# Interface edits in a nanobody against a Syntrophales carrier domain-containing protein

Target, carrier domain-containing protein from Syntrophales: MSATLKKIREILLENFPEIGDLEIGAETRLGRIPGWDSMVAVNLQMFLDEFFHVVVILDLLNEETTLADLAGYIENPGAMARAAAKL

Starting nanobody (VHH), numbered sequentially along the chain: QVQLQESGGGLVQAGGSLRLSCAASGNLSNVLEMGWYRQAPGKEREFVAGIDYVGTLDYADSVKGRFTISRDNAKNTVYLQMNSLKPEDTAVYYCAVLKLVGRVTRDIYAYWGQGTQVTVSS

Folding the sequences together gives this model.
Amino acid sequence: MSATLKKIREILLENFPEIGDLEIGAETRLGRIPGWDSMVAVNLQMFLDEFFHVVVILDLLNEETTLADLAGYIENPGAMARAAAKL
Amino acid sequence: QVQLQESGGGLVQAGGSLRLSCAASGNLSNVLEMGWYRQAPGKEREFVAGIDYVGTLDYADSVKGRFTISRDNAKNTVYLQMNSLKPEDTAVYYCAVLKLVGRVTRDIYAYWGQGTQVTVSS
């Protein structure tokens, strides 16, 4: 598990107690978070920005997004920007 | 709001090298990536290389090992060193800046240069 992915996992467990004892890893989709909706997405964006100083674009924070996808966006914001711009 | 000026294109024989430059000016706040794209006749514009605001470099598979992107932060200029050029590299090369705009939704916008022709003869 990469350092980025490990930190994303820690952020999720600390800030979304509704996850509880779910086993979460690289292939876990955000839609597995109980109660996932647009407000959860905005809160997650804020927490990731606070820790990583990367604003993950909201269109890319959807229920199909995996933790590995998030790690990739954080490690390569340029690739994230291209995906969001559909380039 | 962002102006891009490309230079360095031209005609070169296969196996040769070219260096493209792109000078950026205007409102450069919240830039996420500066990079290069290319478009050959009858094809869609494709990503070639980029350097993002945290310093990560990225390349299309077709150019890895042959092309190198770099940046001079003092001049707001990015460069594309193109080595071992092939006829299939023939295209108009565009500089692009991807940045966040707006304050409420933080939309992504792409600014493009006019393009510079690269022609690789066999």

No assay was performed, and all structures and effects on binding were predicted by a model.

Mutant 1. The variant with Asp52 to Asn (CDR2) and Arg106 to Ser (CDR3) was predicted to bind worse than the starting design, the initial baseline, and was dropped. Asp52 had packed against target Pro77 and Gly78 and hydrogen-bonded to the Gly78 backbone, whereas Asn only grazed this helix. Ser106 reached target Leu58 and Asp59, where Arg had merely brushed Val55 and Ile57. The lost hydrogen bond may have outweighed that gain.

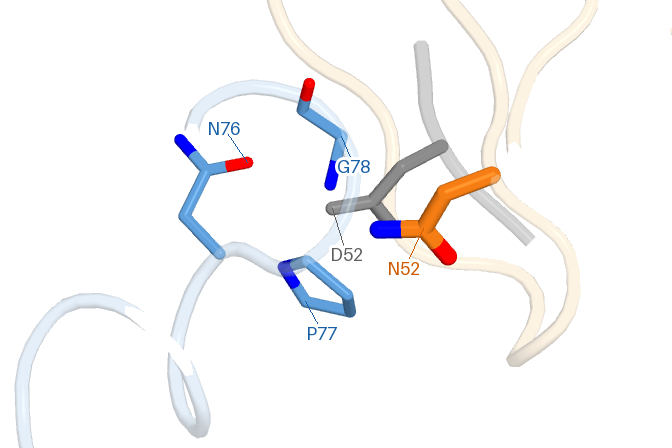
Asp52 to Asn beside target Asn76, Pro77 and Gly78, with the old side chain gray, the new one orange and target residues blue. Throughout, dashed lines are the polar contacts of just the one model drawn; only those that persist from model to model count as bonds in the text.

Mutant 2. Leu32 to Gly (CDR1) with Asp58 to Ser (CDR2) gave what was likely a poorer binder than the baseline. Gly32 gave up the leucine's hydrophobic contact with target Ala81. Ser58 kept the hydrogen bond to target Asn76 but, being uncharged, lost the salt bridge to Arg82. New contacts with target Val55 and Gln45 apparently did not compensate.

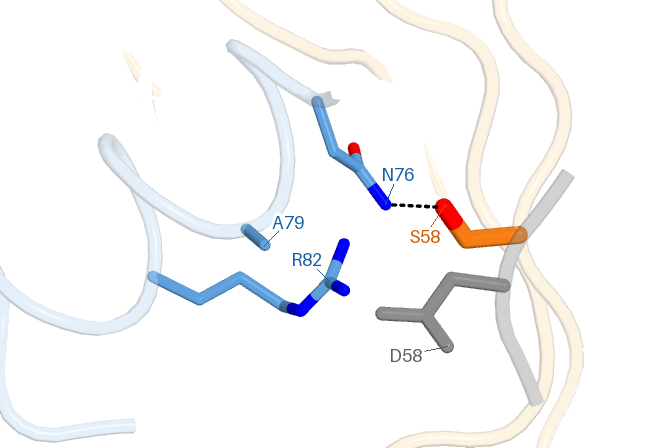
Asp58 to Ser, with target Asn76, Ala79 and Arg82.

Mutant 3. With Asp52 to His and Val54 to Met, both in CDR2, predicted affinity was lower than that of the baseline. His52 still met target Pro77 but neither touched nor bonded to Gly78. Met54 lay against target His53 instead of Pro77, and binder Tyr53 also left the proline. The larger side chains may have loosened the fit of CDR2 around it.

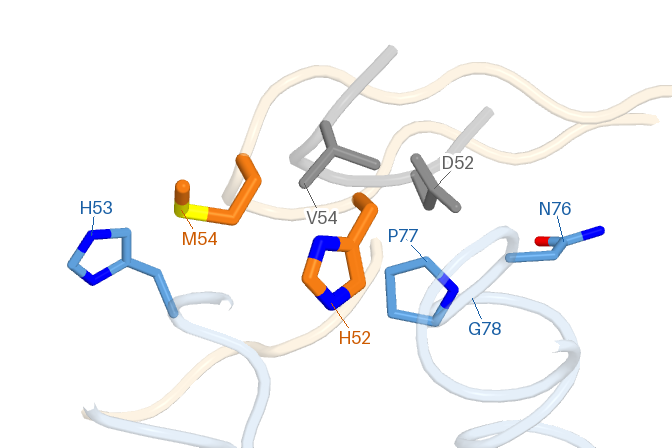
Asp52 to His and Val54 to Met, with target His53, Asn76, Pro77 and Gly78.

Mutant 4. Introduced together into CDR2, Asp52 to Asn and Tyr53 to His were a setback for predicted binding. The binder's new His53 retained the contact with target Pro77 and added a hydrogen bond to the backbone of the target's own His53, while binder Leu100 gained Val55. Asn52, however, again lost target Gly78. Backbone amides at the start of a helix often favor a carboxylate, which could explain why its neutral counterpart substituted poorly.

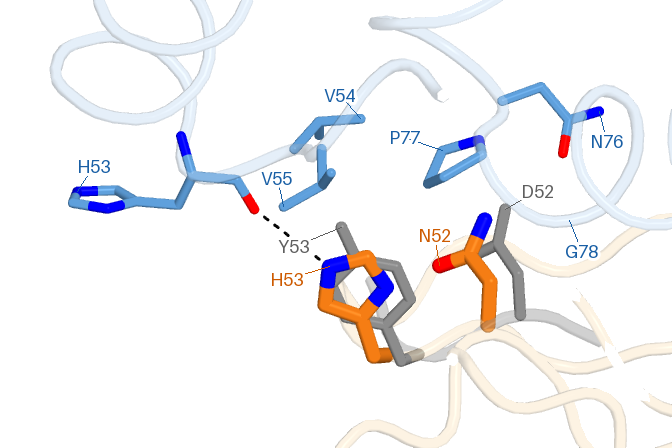
Asp52 to Asn and Tyr53 to His, with target His53 to Val55 and Asn76 to Gly78.

Mutant 5. The variant carrying Asp52 to Trp and Tyr53 to Glu (CDR2) with Ala110 to Gly (CDR3) was expected to bind far less tightly than the baseline. The complex could not be modelled reliably, so the new contacts were unknown. Ala110 had only skimmed target Leu87, making the added bulk and charge beside target Pro77 the more plausible causes.

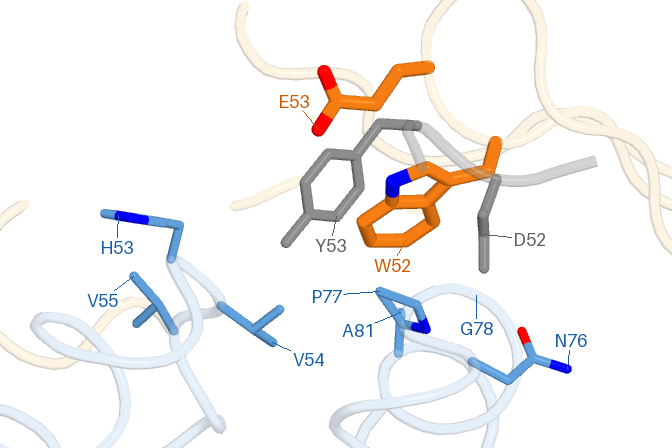
Asp52 to Trp and Tyr53 to Glu, with target His53 to Val55, Asn76 to Gly78, and Ala81.

Mutant 6. For Ser29 to Phe (CDR1) with Tyr109 to Lys (CDR3), the computed verdict was a roughly equivalent binder, and the baseline stood. Neither position made a persistent contact with the target before or after, which probably explained why such different side chains were tolerated.

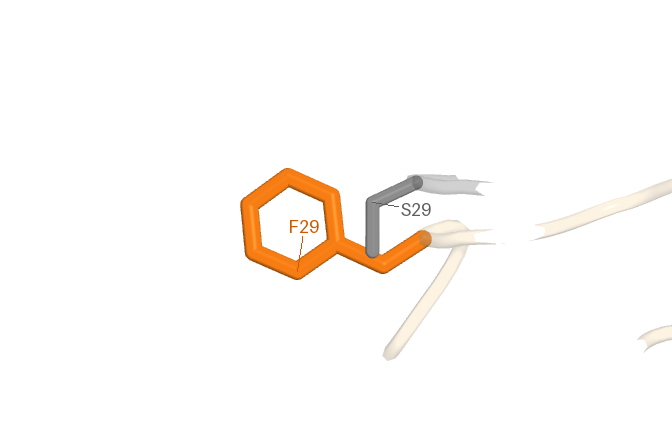
Ser29 to Phe, with no target residue close enough to be drawn.

Mutant 7. The variant with Thr105 to Tyr and Ile108 to Val, both in CDR3, was predicted to bind better and became the baseline. Thr105 had made no lasting contact, whereas Tyr105 rested on target Val55 and formed a main-chain hydrogen bond with Leu58. Val108 covered the same hydrophobic patch as Ile: target Ile57, Ala81, Ala84 and Ala85. Binder Val104 gained contact with Leu58 and a backbone hydrogen bond to Gln45, and binder Tyr53 bonded to the Val55 backbone. The benefit probably came from this wider engagement, mainly by CDR3.

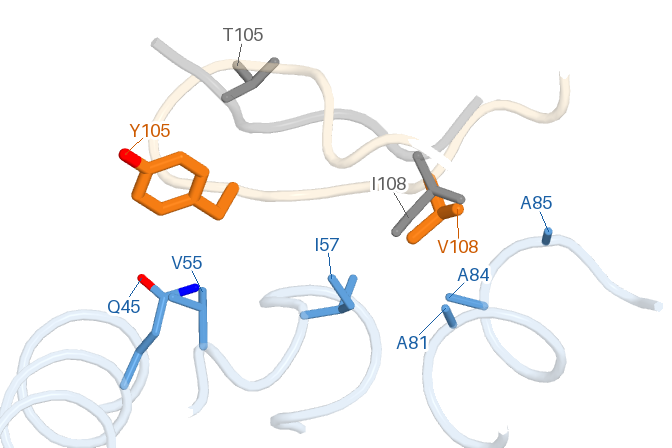
Ile108 to Val and Thr105 to Tyr, with target Gln45, Val55, Ile57, Ala81, Ala84 and Ala85.

Mutant 8. Asp107 to Lys with Val108 to Ile, in CDR3, likely made a poorer binder than the baseline. Asp107 had sat near the like-charged target Asp59, but Lys formed no salt bridge and barely reached Asp59 or Ile57. Ile108 kept the valine's partners, and the backbone of binder Tyr105 gained a bond to target Gln45. These contacts did not explain the decline.

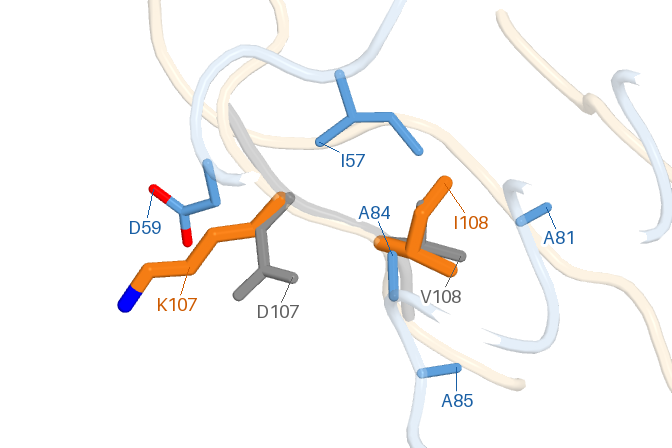
Val108 to Ile and Asp107 to Lys, with target Ile57, Asp59, Ala81, Ala84 and Ala85.

Mutant 9. With Leu32 to Ile (CDR1), Tyr53 to Asp (CDR2) and Asp107 to Asn (CDR3), modelled affinity fell far below that of the baseline. Ile32 added target Pro77 to its Ala81 contact, and Asn107 replaced the repulsion from target Asp59 with a hydrogen bond. However, Asp53 lost the tyrosine's hold on target Pro77 and Val55, binder Asp52 lost Gly78, and binder Val54 lost Pro77. Replacing an aromatic ring with a carboxylate beside the proline may have dislodged much of CDR2.

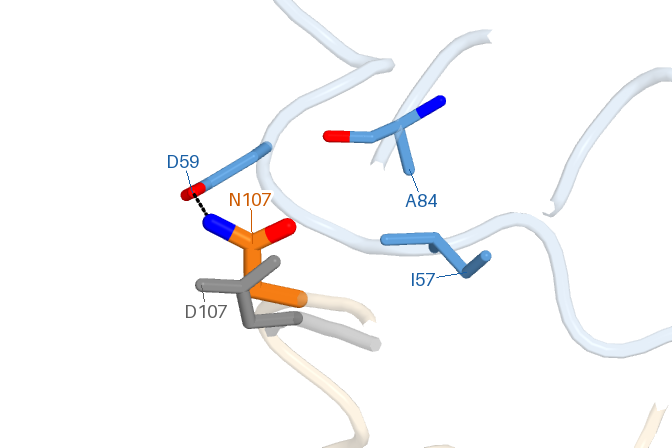
Asp107 to Asn, with target Ile57, Asp59 and Ala84.

Mutant 10. Introduced into CDR3, Val104 to Thr and Tyr105 to Thr were about neutral for predicted binding and were not retained. Thr104 stayed against target Leu58, while the backbone bond to Gln45 passed to binder Arg103. Thr105 exchanged target Val55 and Leu58 for hydrogen bonds to Asp59 and contact with Ala84. Binder Thr56 gained target Glu75 and Asn76, but binder Arg106 lost its Leu58 contact and main-chain bond to Asp59, and Tyr53 its bond to Val55. The rearranged contacts seemed to balance.

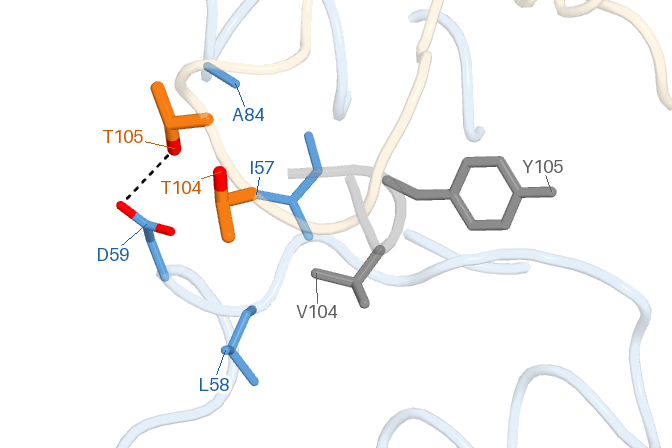
Tyr105 to Thr and Val104 to Thr, with the old binder superposed on the new pose, beside target Ile57, Leu58, Asp59 and Ala84.

Mutant 11. The variant carrying Glu33 to Asp (CDR1), Asp58 to Asn (CDR2) and Val108 to Thr (CDR3) was expected to bind far less tightly than the baseline. No dependable binding arrangement emerged. Glu33 and Asp58 had both formed salt bridges with target Arg82, and the edits shortened one and neutralized the other. Thr108 also introduced a hydroxyl at a position that had faced the target's hydrophobic patch. Any of these could have contributed.

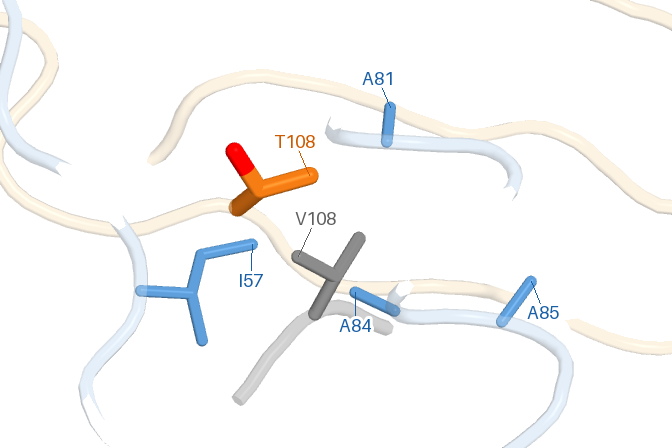
Val108 to Thr, with target Ile57, Ala81, Ala84 and Ala85.

Mutant 12. For Val104 to Arg with Val108 to Ile, in CDR3, the prediction was a binder about equivalent to the baseline, which was kept. Arg104 lay against target Val42 rather than Leu58 and preserved the backbone bond to Gln45. Ile108 again had the same partners as Val. This suggested that either side chain suited position 108 and that Lys107 had been the likelier liability in mutant 8.

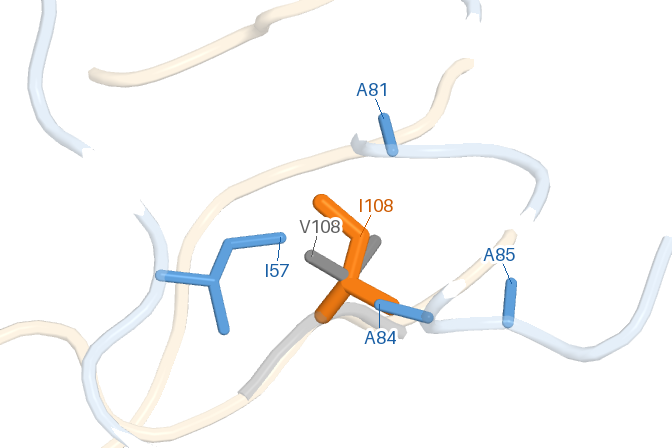
Val108 to Ile, with target Ile57, Ala81, Ala84 and Ala85.

Mutant 13. The variant with Val104 to Gly and Tyr105 to Gly, in CDR3, was computed to bind better and became the baseline. Side-chain packing against target Leu58 and Val55 disappeared, yet the backbone bonds from Gly104 to target Gln45 and from Gly105 to target Leu58 survived. The contacts alone did not account for the gain, but glycine's conformational freedom may have let the loop make those bonds with less strain.

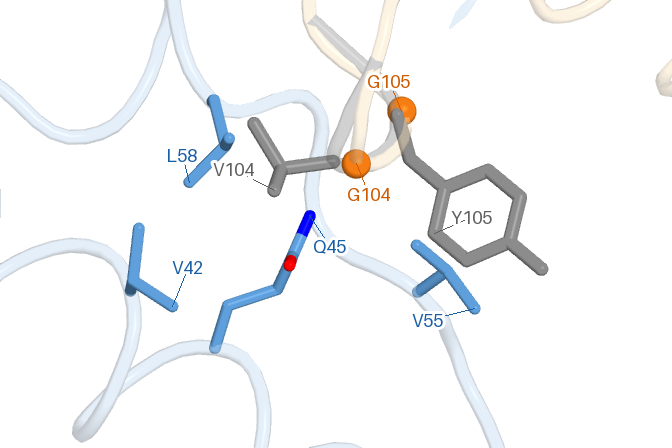
Tyr105 to Gly and Val104 to Gly, with target Val42, Gln45, Val55 and Leu58.

Mutant 14. Gly104 to Arg with Gly105 to Thr, in CDR3, was likely poorer at binding than the baseline. Arg104 lost the backbone bond to target Gln45 and only brushed its surroundings. Thr105 kept the main-chain bond to target Leu58, bonded to Gln45 and touched Val55. Meanwhile, binder Tyr53 lost its bond to Val55 and binder Arg106 its packing against Asp59. Restoring side chains here may have disturbed the seating of the loop.

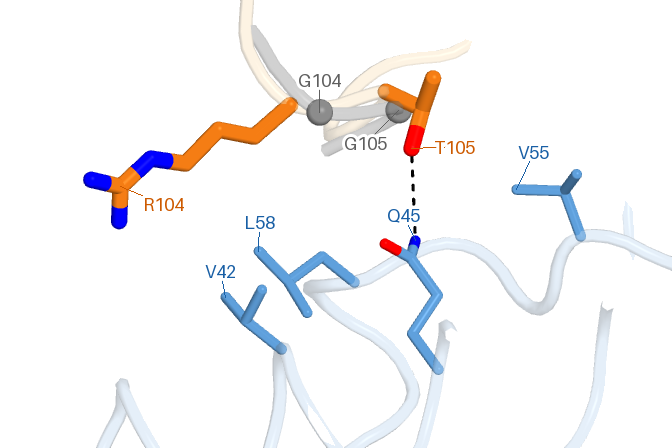
Gly105 to Thr and Gly104 to Arg, with target Val42, Gln45, Val55 and Leu58.

Mutant 15. With Asp52 to Tyr (CDR2) and Gly104 to Phe (CDR3), predicted affinity was lower than that of the baseline. Phe104 kept the bond to target Gln45 and added Val42 and Leu58, and framework Tyr37 reached target Arg82. Tyr52 touched target Pro77 but lost Gly78, while binder Tyr53 and Val54 both left the proline and Tyr53 lost its Val55 bond. The bulky ring at 52 probably displaced its neighbors.

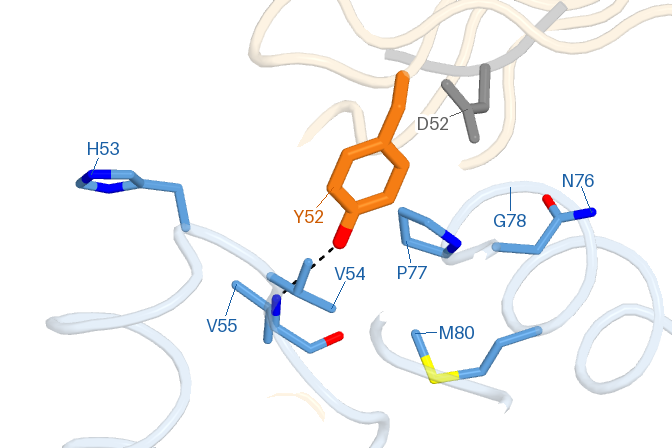
Asp52 to Tyr, with target His53 to Val55, Asn76 to Gly78, and Met80.

Mutant 16. Introduced into CDR3, Arg106 to Pro and Val108 to Ile were a setback for modelled binding. Arg106 had packed against target Leu58 and Asp59, holding Asp59 through both a salt bridge and a main-chain hydrogen bond. Pro106 kept none of this, the backbone bonds of binder Gly104 and Gly105 vanished, and Ile108 retained only target Ala84 and Ala85. Proline, which is rigid and lacks both a charge and an amide hydrogen, was the likelier cause, since Ile108 had been tolerated in mutant 12.

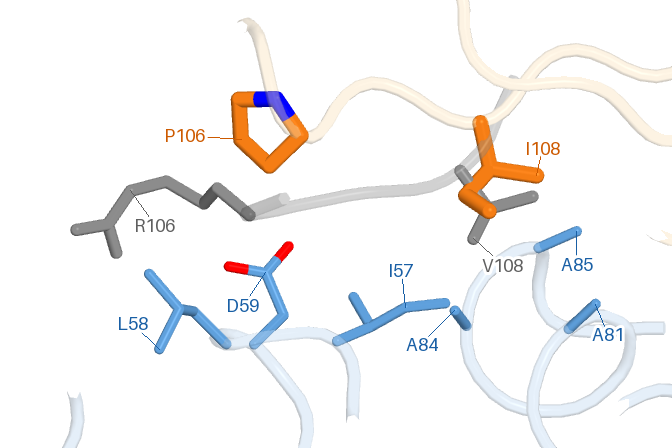
Val108 to Ile and Arg106 to Pro, with target Ile57 to Asp59, Ala81, Ala84 and Ala85.

Mutant 17. The variant carrying Asp58 to Tyr (CDR2) with Leu100 to Val and Asp107 to Gly (CDR3) was expected to bind more tightly and became the baseline. Tyr58 gave up the aspartate's bond to target Asn76 and salt bridge to Arg82, but packed against Asn76, Gly78 and Arg82 and hydrogen-bonded to the Gly78 backbone. Val100 kept target Ile57, and Gly107 removed the like charge near target Asp59. Binder Leu98 gained Ala85, while Tyr53 lost its Val55 bond. Broader packing and reduced repulsion could both have helped.

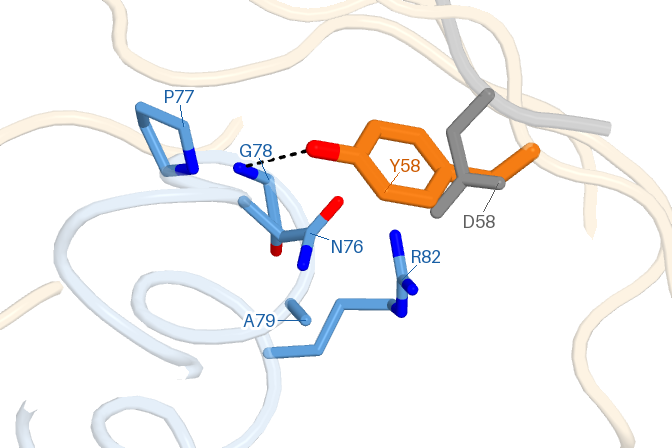
Asp58 to Tyr, with target Asn76 to Ala79 and Arg82.

Mutant 18. For Asp52 to Asn (CDR2) with Gly104 to Ser (CDR3), the computed verdict was a greatly impaired binder. Ser104 preserved the backbone bond to target Gln45, but Asn52 had no stable contact left. Binder Tyr53 lost target Pro77, and binder Glu33 no longer packed against Gly78 or Arg82. The losses clustered around position 52, again suggesting that the aspartate steadied this region.

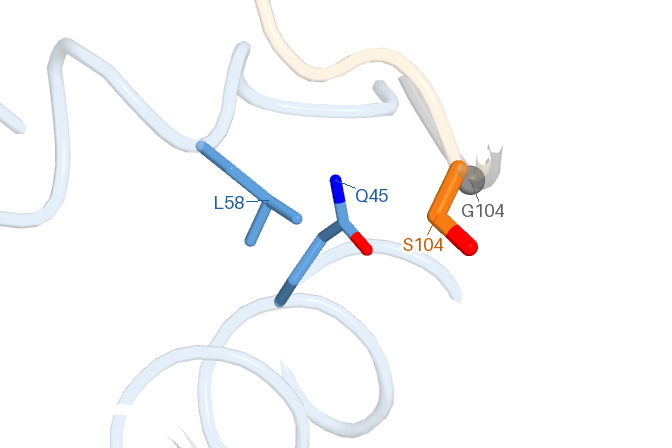
Gly104 to Ser, with target Gln45 and Leu58.

Mutant 19. The variant with Tyr58 to Met (CDR2) and Gly107 to Val (CDR3) was predicted to bind far worse and was dropped. Met58, lacking the ring and hydroxyl, kept only target Asn76. Val107, like Gly, scarcely touched the target. Although the backbone of binder Gly105 gained a bond to target Gln45, binder Val100 lost Ile57 and Arg106 lost its packing and salt bridge with Asp59. A branched residue at 107 may have constrained the loop, compounding the loss at 58.

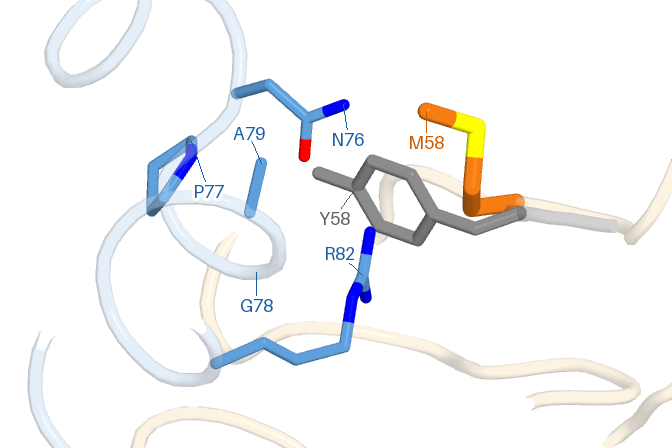
Tyr58 to Met, with target Asn76 to Ala79 and Arg82.

The best design overall was mutant 17, which had a confidently modelled interface and was predicted to bind far better than the start. It differed from the start by Asp58 to Tyr, Leu100 to Val, Val104 to Gly, Thr105 to Gly, Asp107 to Gly and Ile108 to Val.

Final sequence: QVQLQESGGGLVQAGGSLRLSCAASGNLSNVLEMGWYRQAPGKEREFVAGIDYVGTLYYADSVKGRFTISRDNAKNTVYLQMNSLKPEDTAVYYCAVLKVVGRGGRGVYAYWGQGTQVTVSS

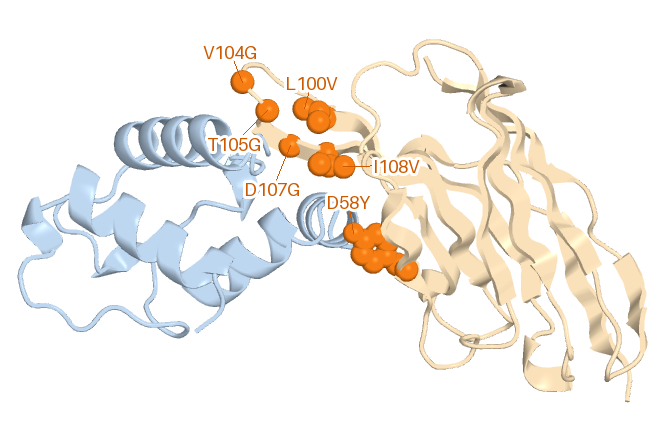
The final complex, with the target pale blue, the binder pale orange and side chains that differ from the start as orange spheres.

Because edits were always combined, preferences at single positions remained inferences. Around target Pro77, Gly78 and Arg82, the predictions favored binder Asp52 and Tyr58 bonding to the Gly78 backbone, Tyr53 and Val54 flanking the proline, and Glu33 pairing with the arginine, against which framework Phe47 also packed. The hydrophobic surface of target Ile57, Ala81, Ala84, Ala85 and Leu87 suited aliphatic side chains at binder positions 32, 98, 100 and 108, with framework Tyr37 and Trp112 covering Leu87. At target Gln45, Leu58 and Asp59, the predictions favored backbone hydrogen bonds from glycines at binder positions 104 and 105, followed by Arg106 for the salt bridge and glycine at 107. They argued against replacing Asp52, even with Asn, and against an acidic residue at 53, Ser, Asn or Met at 58, proline at 106, and Lys or Val at 107.